The target is a DUF3284 domain-containing protein: MNTFKTEVLLKYSAKDIFNIFTKSARLNFPNFNEKKAVGTFVQQKNNKRFKVEITNFEKNRVYEIKTSNKRESTITRYELVHIDLENTKLIFIESESKRNIFGKINSALVRVLFGKRQPEEFNKFIKKLEMELENNSVNL

The starting antibody Fv, with heavy (HC) and light (LC) chains each numbered sequentially: VH: EVQLQQSGAELVKPGASVKLSCKASGYTITIRAFYWVKQRPGQGPEWIGEIRTSTGRAKFNEKFKSKATLTVDKSSSTAYIQLSSLTSEDSAVYYCSSENPYDPSERGLAYWGQGTTLTVSS VL: DVVMTQTPKFLLVSAGDRVTITCKASQSVYSQLAWYQQKPGQSPKLLIYYASNRFTGVPDRFTGSGYGTDFTFTISAVQAEDLAVYFCQQLNSLSITFGGGTKLEIK

A model of the two together, with the target as the first chain:
């Protein structure tokens, strides 16, 4: 199992950050219902081998998705740790697991929402997140 | 091109208080937070604290909690630090700084004032 | 507080030399590390943010790398104008801390 974990202090409330996750979920999952989010899923059209599913959705605290096929899965988890009204720690955890007990490692998993996570890719994600948070601030 | 203009040098006696200013200009969006940094000659910088412009809420390095008071005037984009009960240990250059207000993802102190020299002398 | 230990404290080099400066954090700061240059009589200038990203206008000879606790700052070919003190800074906690600095002098 391969795990990438990182964190960042964001100068926004947990509520404002989580609203962006909810907006993303609404855009990416056709039948998304915030009150019954866990278990919501979509199949990739081009390769019906991959399923993208919300596996945890705890308002203002956790957003977690699983991208999987018969051989591999990736869990992408966002945790928000409330500090105060203006500050939240975002914890990002991405884990890969293999189901092929008898084979050598053979990665065929294609991630729907993120590419492979490296520090540079996480920084790009944070840039997008903070720009979206600023846009919401302007619109208020 | 954000510019941070700090108030002039101060010469004060031990036990006094002083208030230093930092005015932001040269931009079209609001500075989100002002950071204050102390630097004594030949030493590395020390973070004193920061103040959020929108709320006036400040956070401090524990070392400076009883020494410094931070305020901000949102309408003039001016931040202030008041230093109390001054001793010779407070003699230093005091900087204000900010993150890049045009791209908040550039996490670092992108803009710095010119510094204010404070001398505490008997 | 996260303690930032910076080495070396002093470097004397020739123009064109490669310079390497190290910062070690007392606990993981992930990628939340910045590097600054402070020329004599001037305020600090941001060079690197997120451990490896050059700030706008920073020449390519300045690079940063690292993740977690161990970070490296490199000047690939030092120029006379690079005479300065260099600092690292962590941004992963509410309590910002700086390294002690590295004074770079040119022969």

Every structure, gain, loss and neutral effect described here is computed rather than measured.

The first variant is HC R32V. This CDR-H1 arginine hydrogen bonds to the target's K11 backbone, rests against Y12 and forms a salt bridge with E134. The variant scores far below the starting design, which remains the reference. The model cannot place it reliably on the target, but a short, uncharged valine presumably cannot replace those polar contacts.

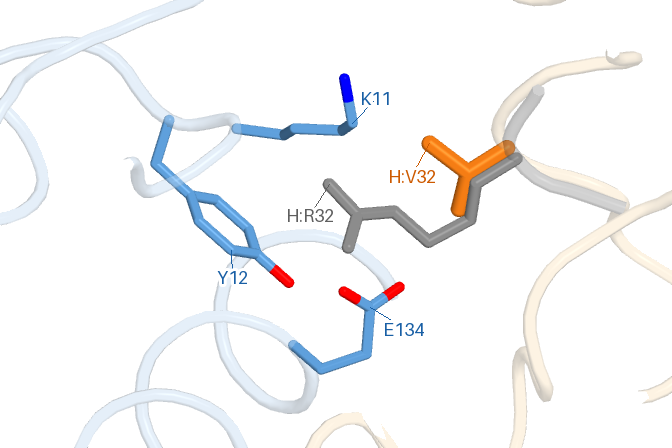
HC R32V beside target K11, Y12 and E134, with the old side chain gray, the new one orange and target residues blue. Each close-up shows one of several predicted models, with close polar atoms joined by dashes; a bond that most other predictions lack is treated as absent in the text.

HC R32Y puts an aromatic ring at the same site, facing target K11, Y12 and E134. The modelled interaction gets much weaker. Again the binding geometry is uncertain, though the result suggests that size and a hydroxyl are no substitute for arginine's charged tip.

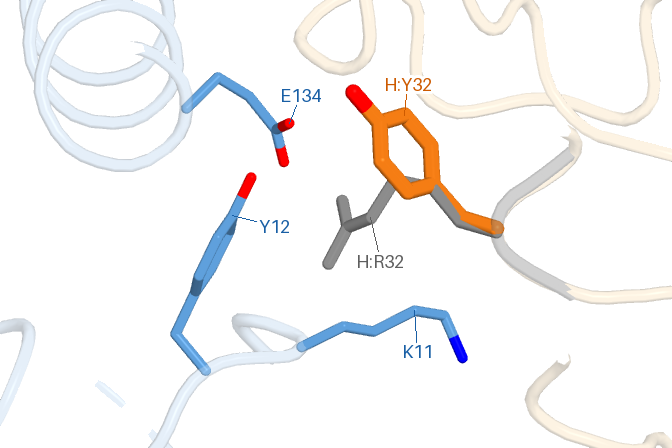
HC R32Y laid onto the earlier design's pose, with target K11, Y12 and E134.

HC S105G removes the side chain of a CDR-H3 serine that lies against target K127 and uses its backbone to hydrogen bond with E130. The mutation is predicted to be neutral and is not kept. Glycine only grazes those residues, while HC P104 picks up contact with target M131, which may offset the loss.

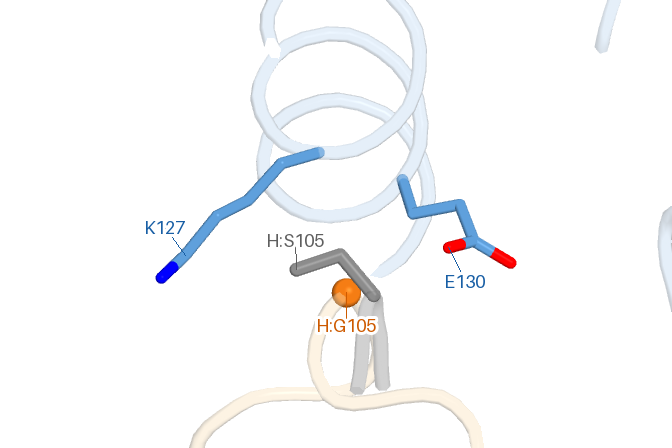
HC S105G with target K127 and E130.

HC A33Y enlarges a CDR-H1 alanine that has no consistent contact with the target. This variant scores above the reference and replaces it. The tyrosine packs against target K11, although HC Y35 loses its hydrogen bond to that lysine, HC R52 its bond to the target's E86 backbone, and HC T55 its packing against E86. Covering the lysine's long hydrocarbon stem with a ring probably outweighs those losses.

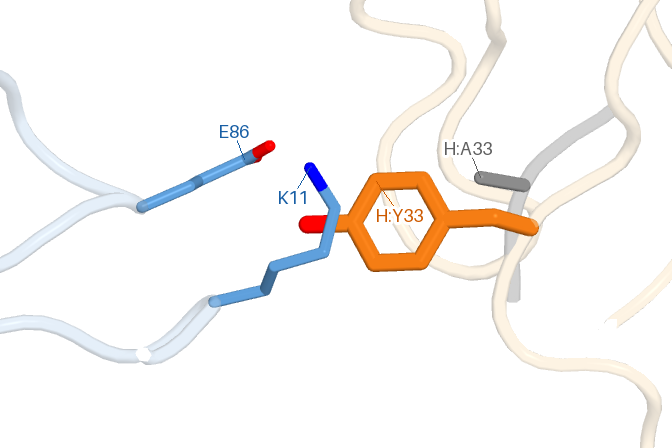
HC A33Y with target K11 and E86.

In CDR-L1, LC Q32W replaces a glutamine that sits against target V8. It is expected to enhance affinity and joins HC A33Y in the reference. Tryptophan keeps the V8 contact, reaches target F122 and hydrogen bonds to the E7 backbone. LC Y50 also gains packing and a backbone hydrogen bond at target P119, and HC Y35 regains its bond to K11. The indole likely fits because it spans hydrophobic residues from a strand and a helix while still offering a hydrogen bond donor.

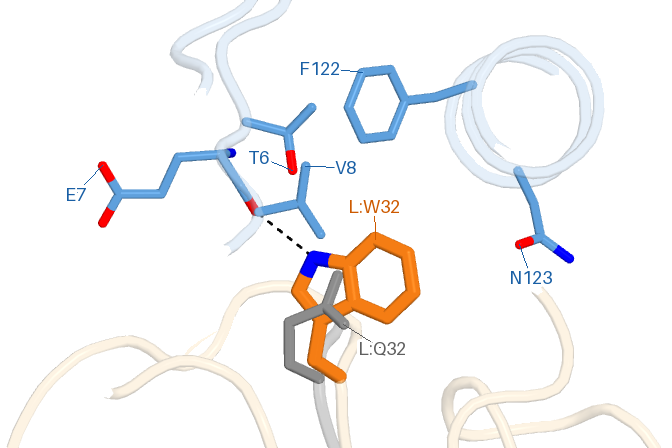
LC Q32W with target E7, V8 and F122.

LC Y30L swaps a tyrosine lying along target T6 and E7 for leucine. The modelled interaction weakens. Leucine touches only E7, and framework residue LC Y67 loses its hydrogen bond to the target's K5 backbone. A flat ring seems to cover this strand better than a shorter, branched side chain.

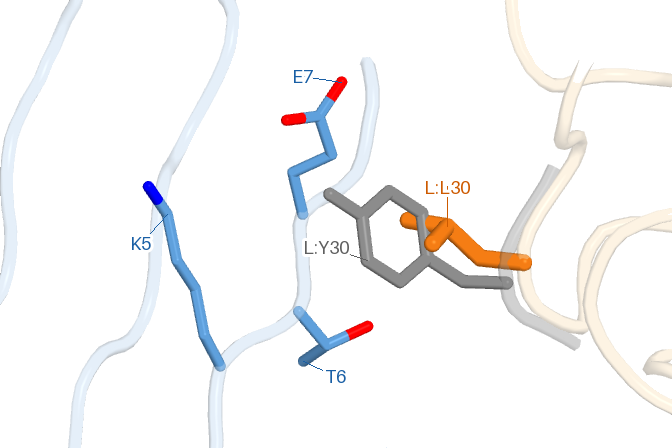
LC Y30L with target K5, T6 and E7.

LC S52T adds a methyl group to a CDR-L2 serine that just brushes target E120. It scores about level with the reference, so serine stays. Threonine makes no lasting contact, and the position is probably too peripheral for so small a change to matter.

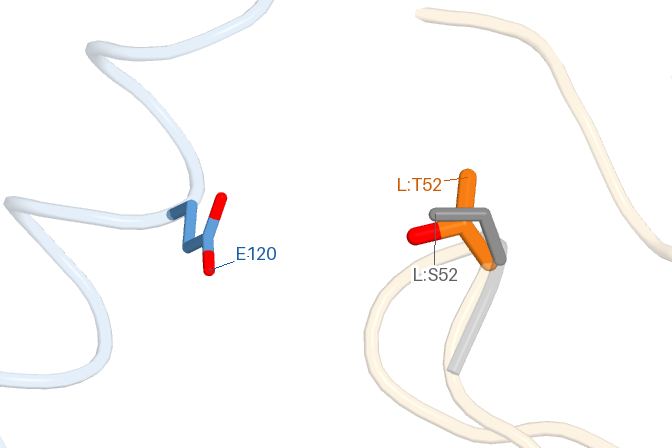
LC S52T with target E120.

HC R32W replaces the arginine that now hydrogen bonds to target Y12 and both packs and pairs its charge with E134. The mutation is predicted to be deleterious. Tryptophan finds no stable contact, and HC P104 comes off target E130, although LC N92 gains a bond to the E7 backbone. Bulk apparently cannot make up for the lost polar interactions.

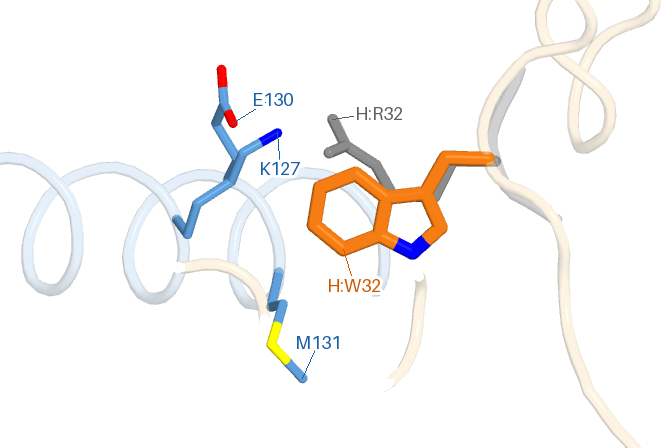
HC R32W, with the old binder laid onto the new pose, near target K127, E130 and M131.

HC R107F changes a CDR-H3 arginine that hydrogen bonds to the target's L9 backbone and forms a salt bridge with E130. By the model, this variant is far less likely to bind. Phenylalanine packs against target I126 and E130, and LC N92 gains contacts with E7 and V8. The likely problem is that the ring leaves a carboxylate and a backbone carbonyl without their partner.

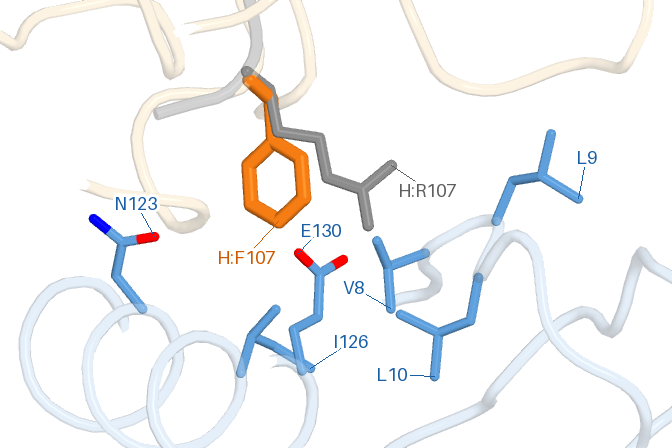
HC R107F with target L9, I126 and E130.

HC K59N shortens and neutralizes a CDR-H2 lysine that, in the current reference, only skims target D84 and N87. The modelled interaction is essentially unchanged, and lysine is retained. Asparagine has no persistent contact, suggesting that this charge contributes little, despite its salt bridge to D84 in the starting model.

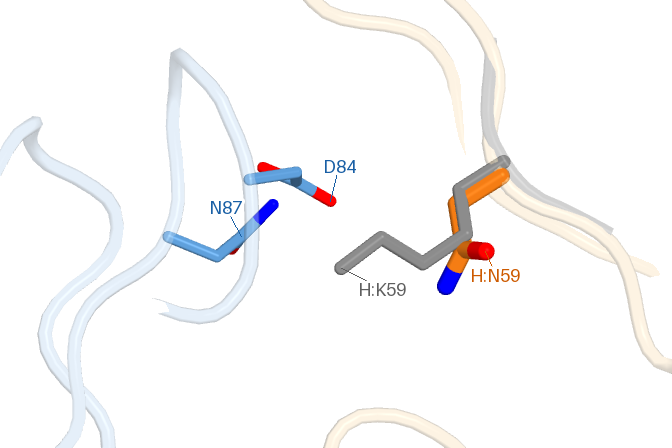
HC K59N with target D84 and N87.

LC N92I puts a hydrophobic side chain in CDR-L3, where asparagine makes only glancing contact with target E7, V8 and L9. It is predicted to be beneficial and is carried into the reference. Isoleucine packs against E7, and HC R32 recovers its bond to the target's K11 backbone, while HC Y35 loses its bond to K11 and LC L94 its contact with target I83. Steady packing, perhaps on the glutamate's methylene groups, seems worth more here than a loosely engaged amide.

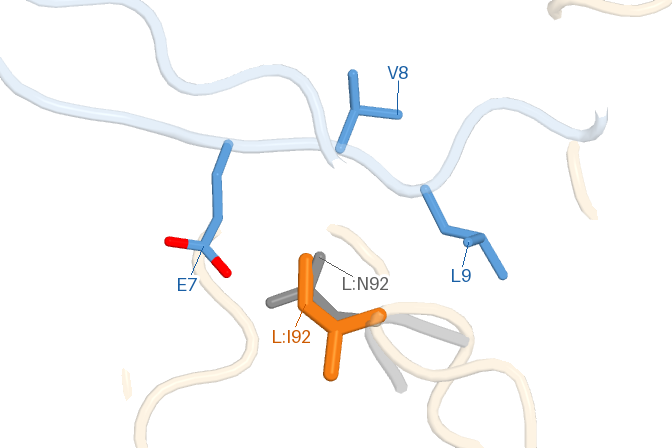
LC N92I with target E7, V8 and L9.

HC S105Y introduces a large ring where serine rests against target K127. The variant scores below the reference. Tyrosine still touches K127 but adds no new partner, and LC W32 loses contact with target F122. Since glycine is tolerated here, the extra bulk may be nudging the binder out of position.

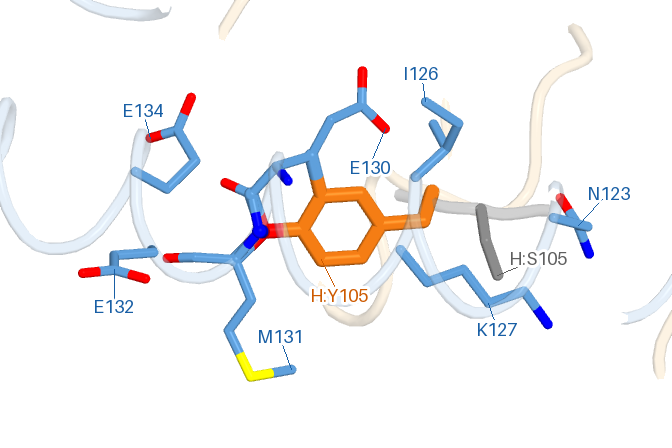
HC S105Y with target I126, K127, E130 and M131.

HC R32L substitutes leucine for the arginine engaging the target's K11 backbone, Y12 and E134. This is expected to reduce affinity. Leucine merely lies against E134, with no hydrogen bonding or salt bridge, which again points to a need for polar chemistry at this site.

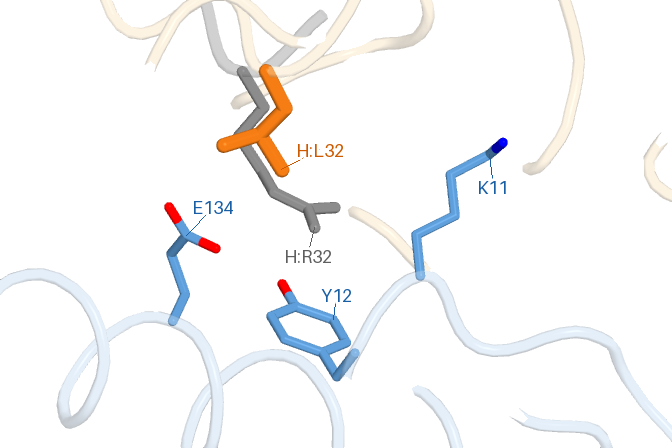
HC R32L with target K11, Y12 and E134.

HC I29F alters a CDR-H1 isoleucine that makes no regular contact with the target. The predicted effect is neutral, and the reference stands. Phenylalanine does not engage the target either, which probably explains why little changes.

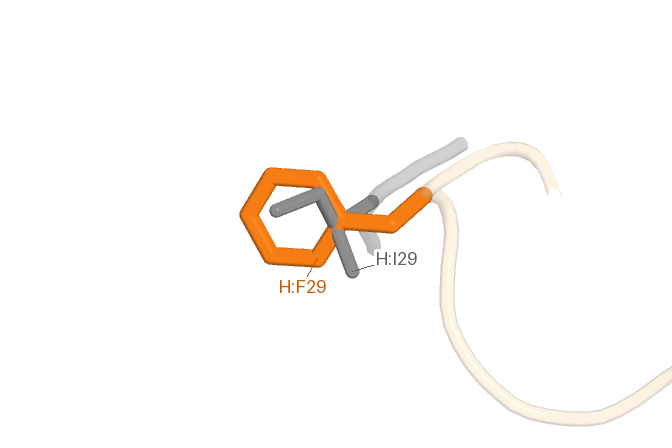
HC I29F, with no target residue close enough to draw.

LC S31T adds a branch to a CDR-L1 serine at the fringe of target P119. The modelled interaction gets weaker. Threonine touches P119 just as lightly, while LC Y67 loses its packing there and LC Y30 gains contact with target K5. A small loop shift is possible, but the contacts do not clearly explain the result.

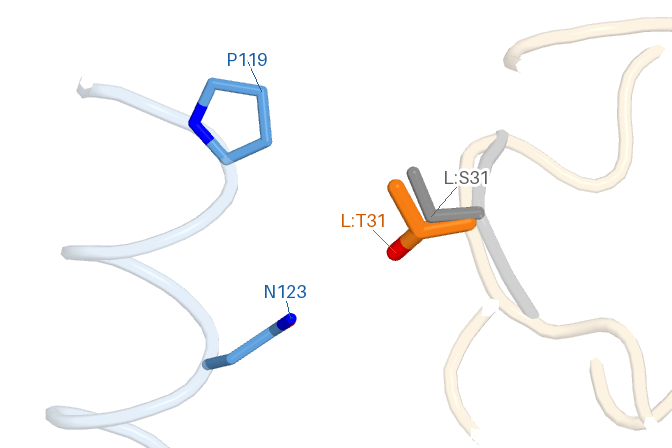
LC S31T with target P119 and N123.

HC R52M replaces a CDR-H2 arginine that hydrogen bonds to the target's K11 backbone and leans on E86. It is predicted to be strongly deleterious. Methionine hardly reaches E86, and HC T55 loses its hydrogen bond to that glutamate. A long, flexible chain seems insufficient without the guanidinium group's donors and positive charge.

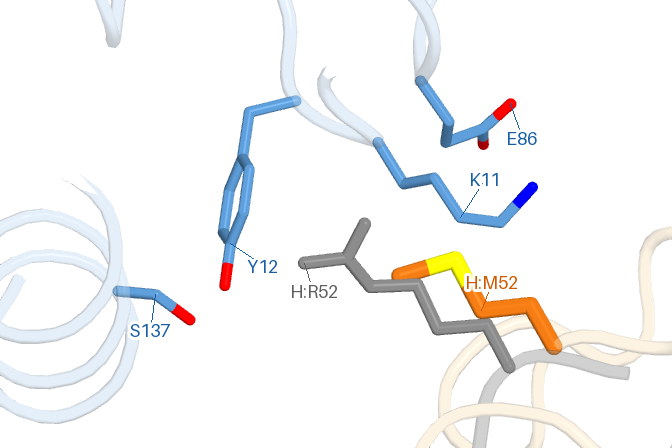
HC R52M with target K11, Y12 and E86.

HC R32Y is tried again on the current reference, where arginine bonds to the target's K11 backbone and Y12 and pairs with E134. It scores far below that reference. Tyrosine only packs against E134. Elsewhere, HC Y35 bonds to target K11 and LC Y30 touches K5, while LC Y67 leaves P119. As with the other replacements here, losing the salt bridge and hydrogen bonds is the likely cause.

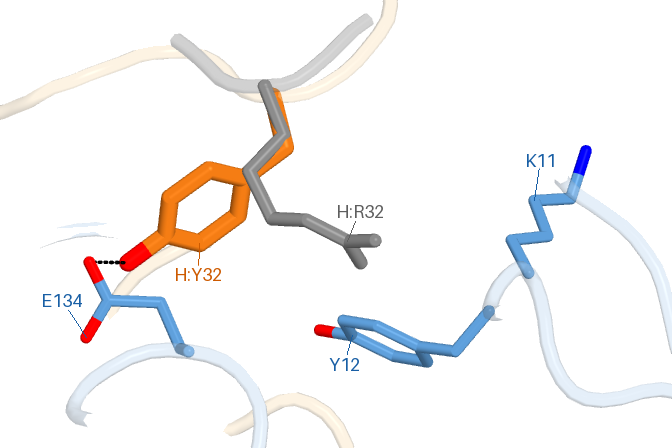
HC R32Y with target K11, Y12 and E134.

The best design overall is HC A33Y + LC Q32W + LC N92I, which scores far above the start and has a confidently predicted interface: VH: EVQLQQSGAELVKPGASVKLSCKASGYTITIRYFYWVKQRPGQGPEWIGEIRTSTGRAKFNEKFKSKATLTVDKSSSTAYIQLSSLTSEDSAVYYCSSENPYDPSERGLAYWGQGTTLTVSS VL: DVVMTQTPKFLLVSAGDRVTITCKASQSVYSWLAWYQQKPGQSPKLLIYYASNRFTGVPDRFTGSGYGTDFTFTISAVQAEDLAVYFCQQLISLSITFGGGTKLEIK

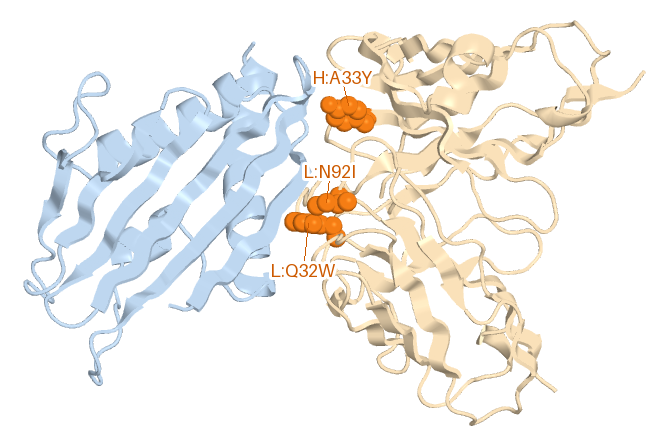
The final complex, with the target pale blue, the binder pale orange and the side chains of HC A33Y + LC Q32W + LC N92I as orange spheres.

For this target, the predictions favor a heavy chain that pairs charges and satisfies exposed backbone. Arginine is preferred at HC 32, 52 and 107, where it meets target E134, E86 and E130, respectively, while hydrogen bonding to the backbone at K11 or L9. Target K11 also suits an aromatic neighbor at HC 33, alongside its salt bridge with HC E50. That pairing, like HC D103 with target K127 and HC R57 with target E86, appears in the final model but is untested by mutation.

On the light chain, the predictions favor aromatic and hydrophobic coverage of the target's T6 to V8 strand and nearby F122: tyrosine at LC 30, tryptophan at LC 32 and isoleucine at LC 92. The predicted gains all come from positions that were lightly engaged or out of contact, although the mutations at HC 29, HC 59 and LC 52 show that such positions can also be neutral. The model argues against trading the key arginines for uncharged side chains, adding bulk at HC 105, replacing the ring at LC 30 with leucine, or branching the serine at LC 31.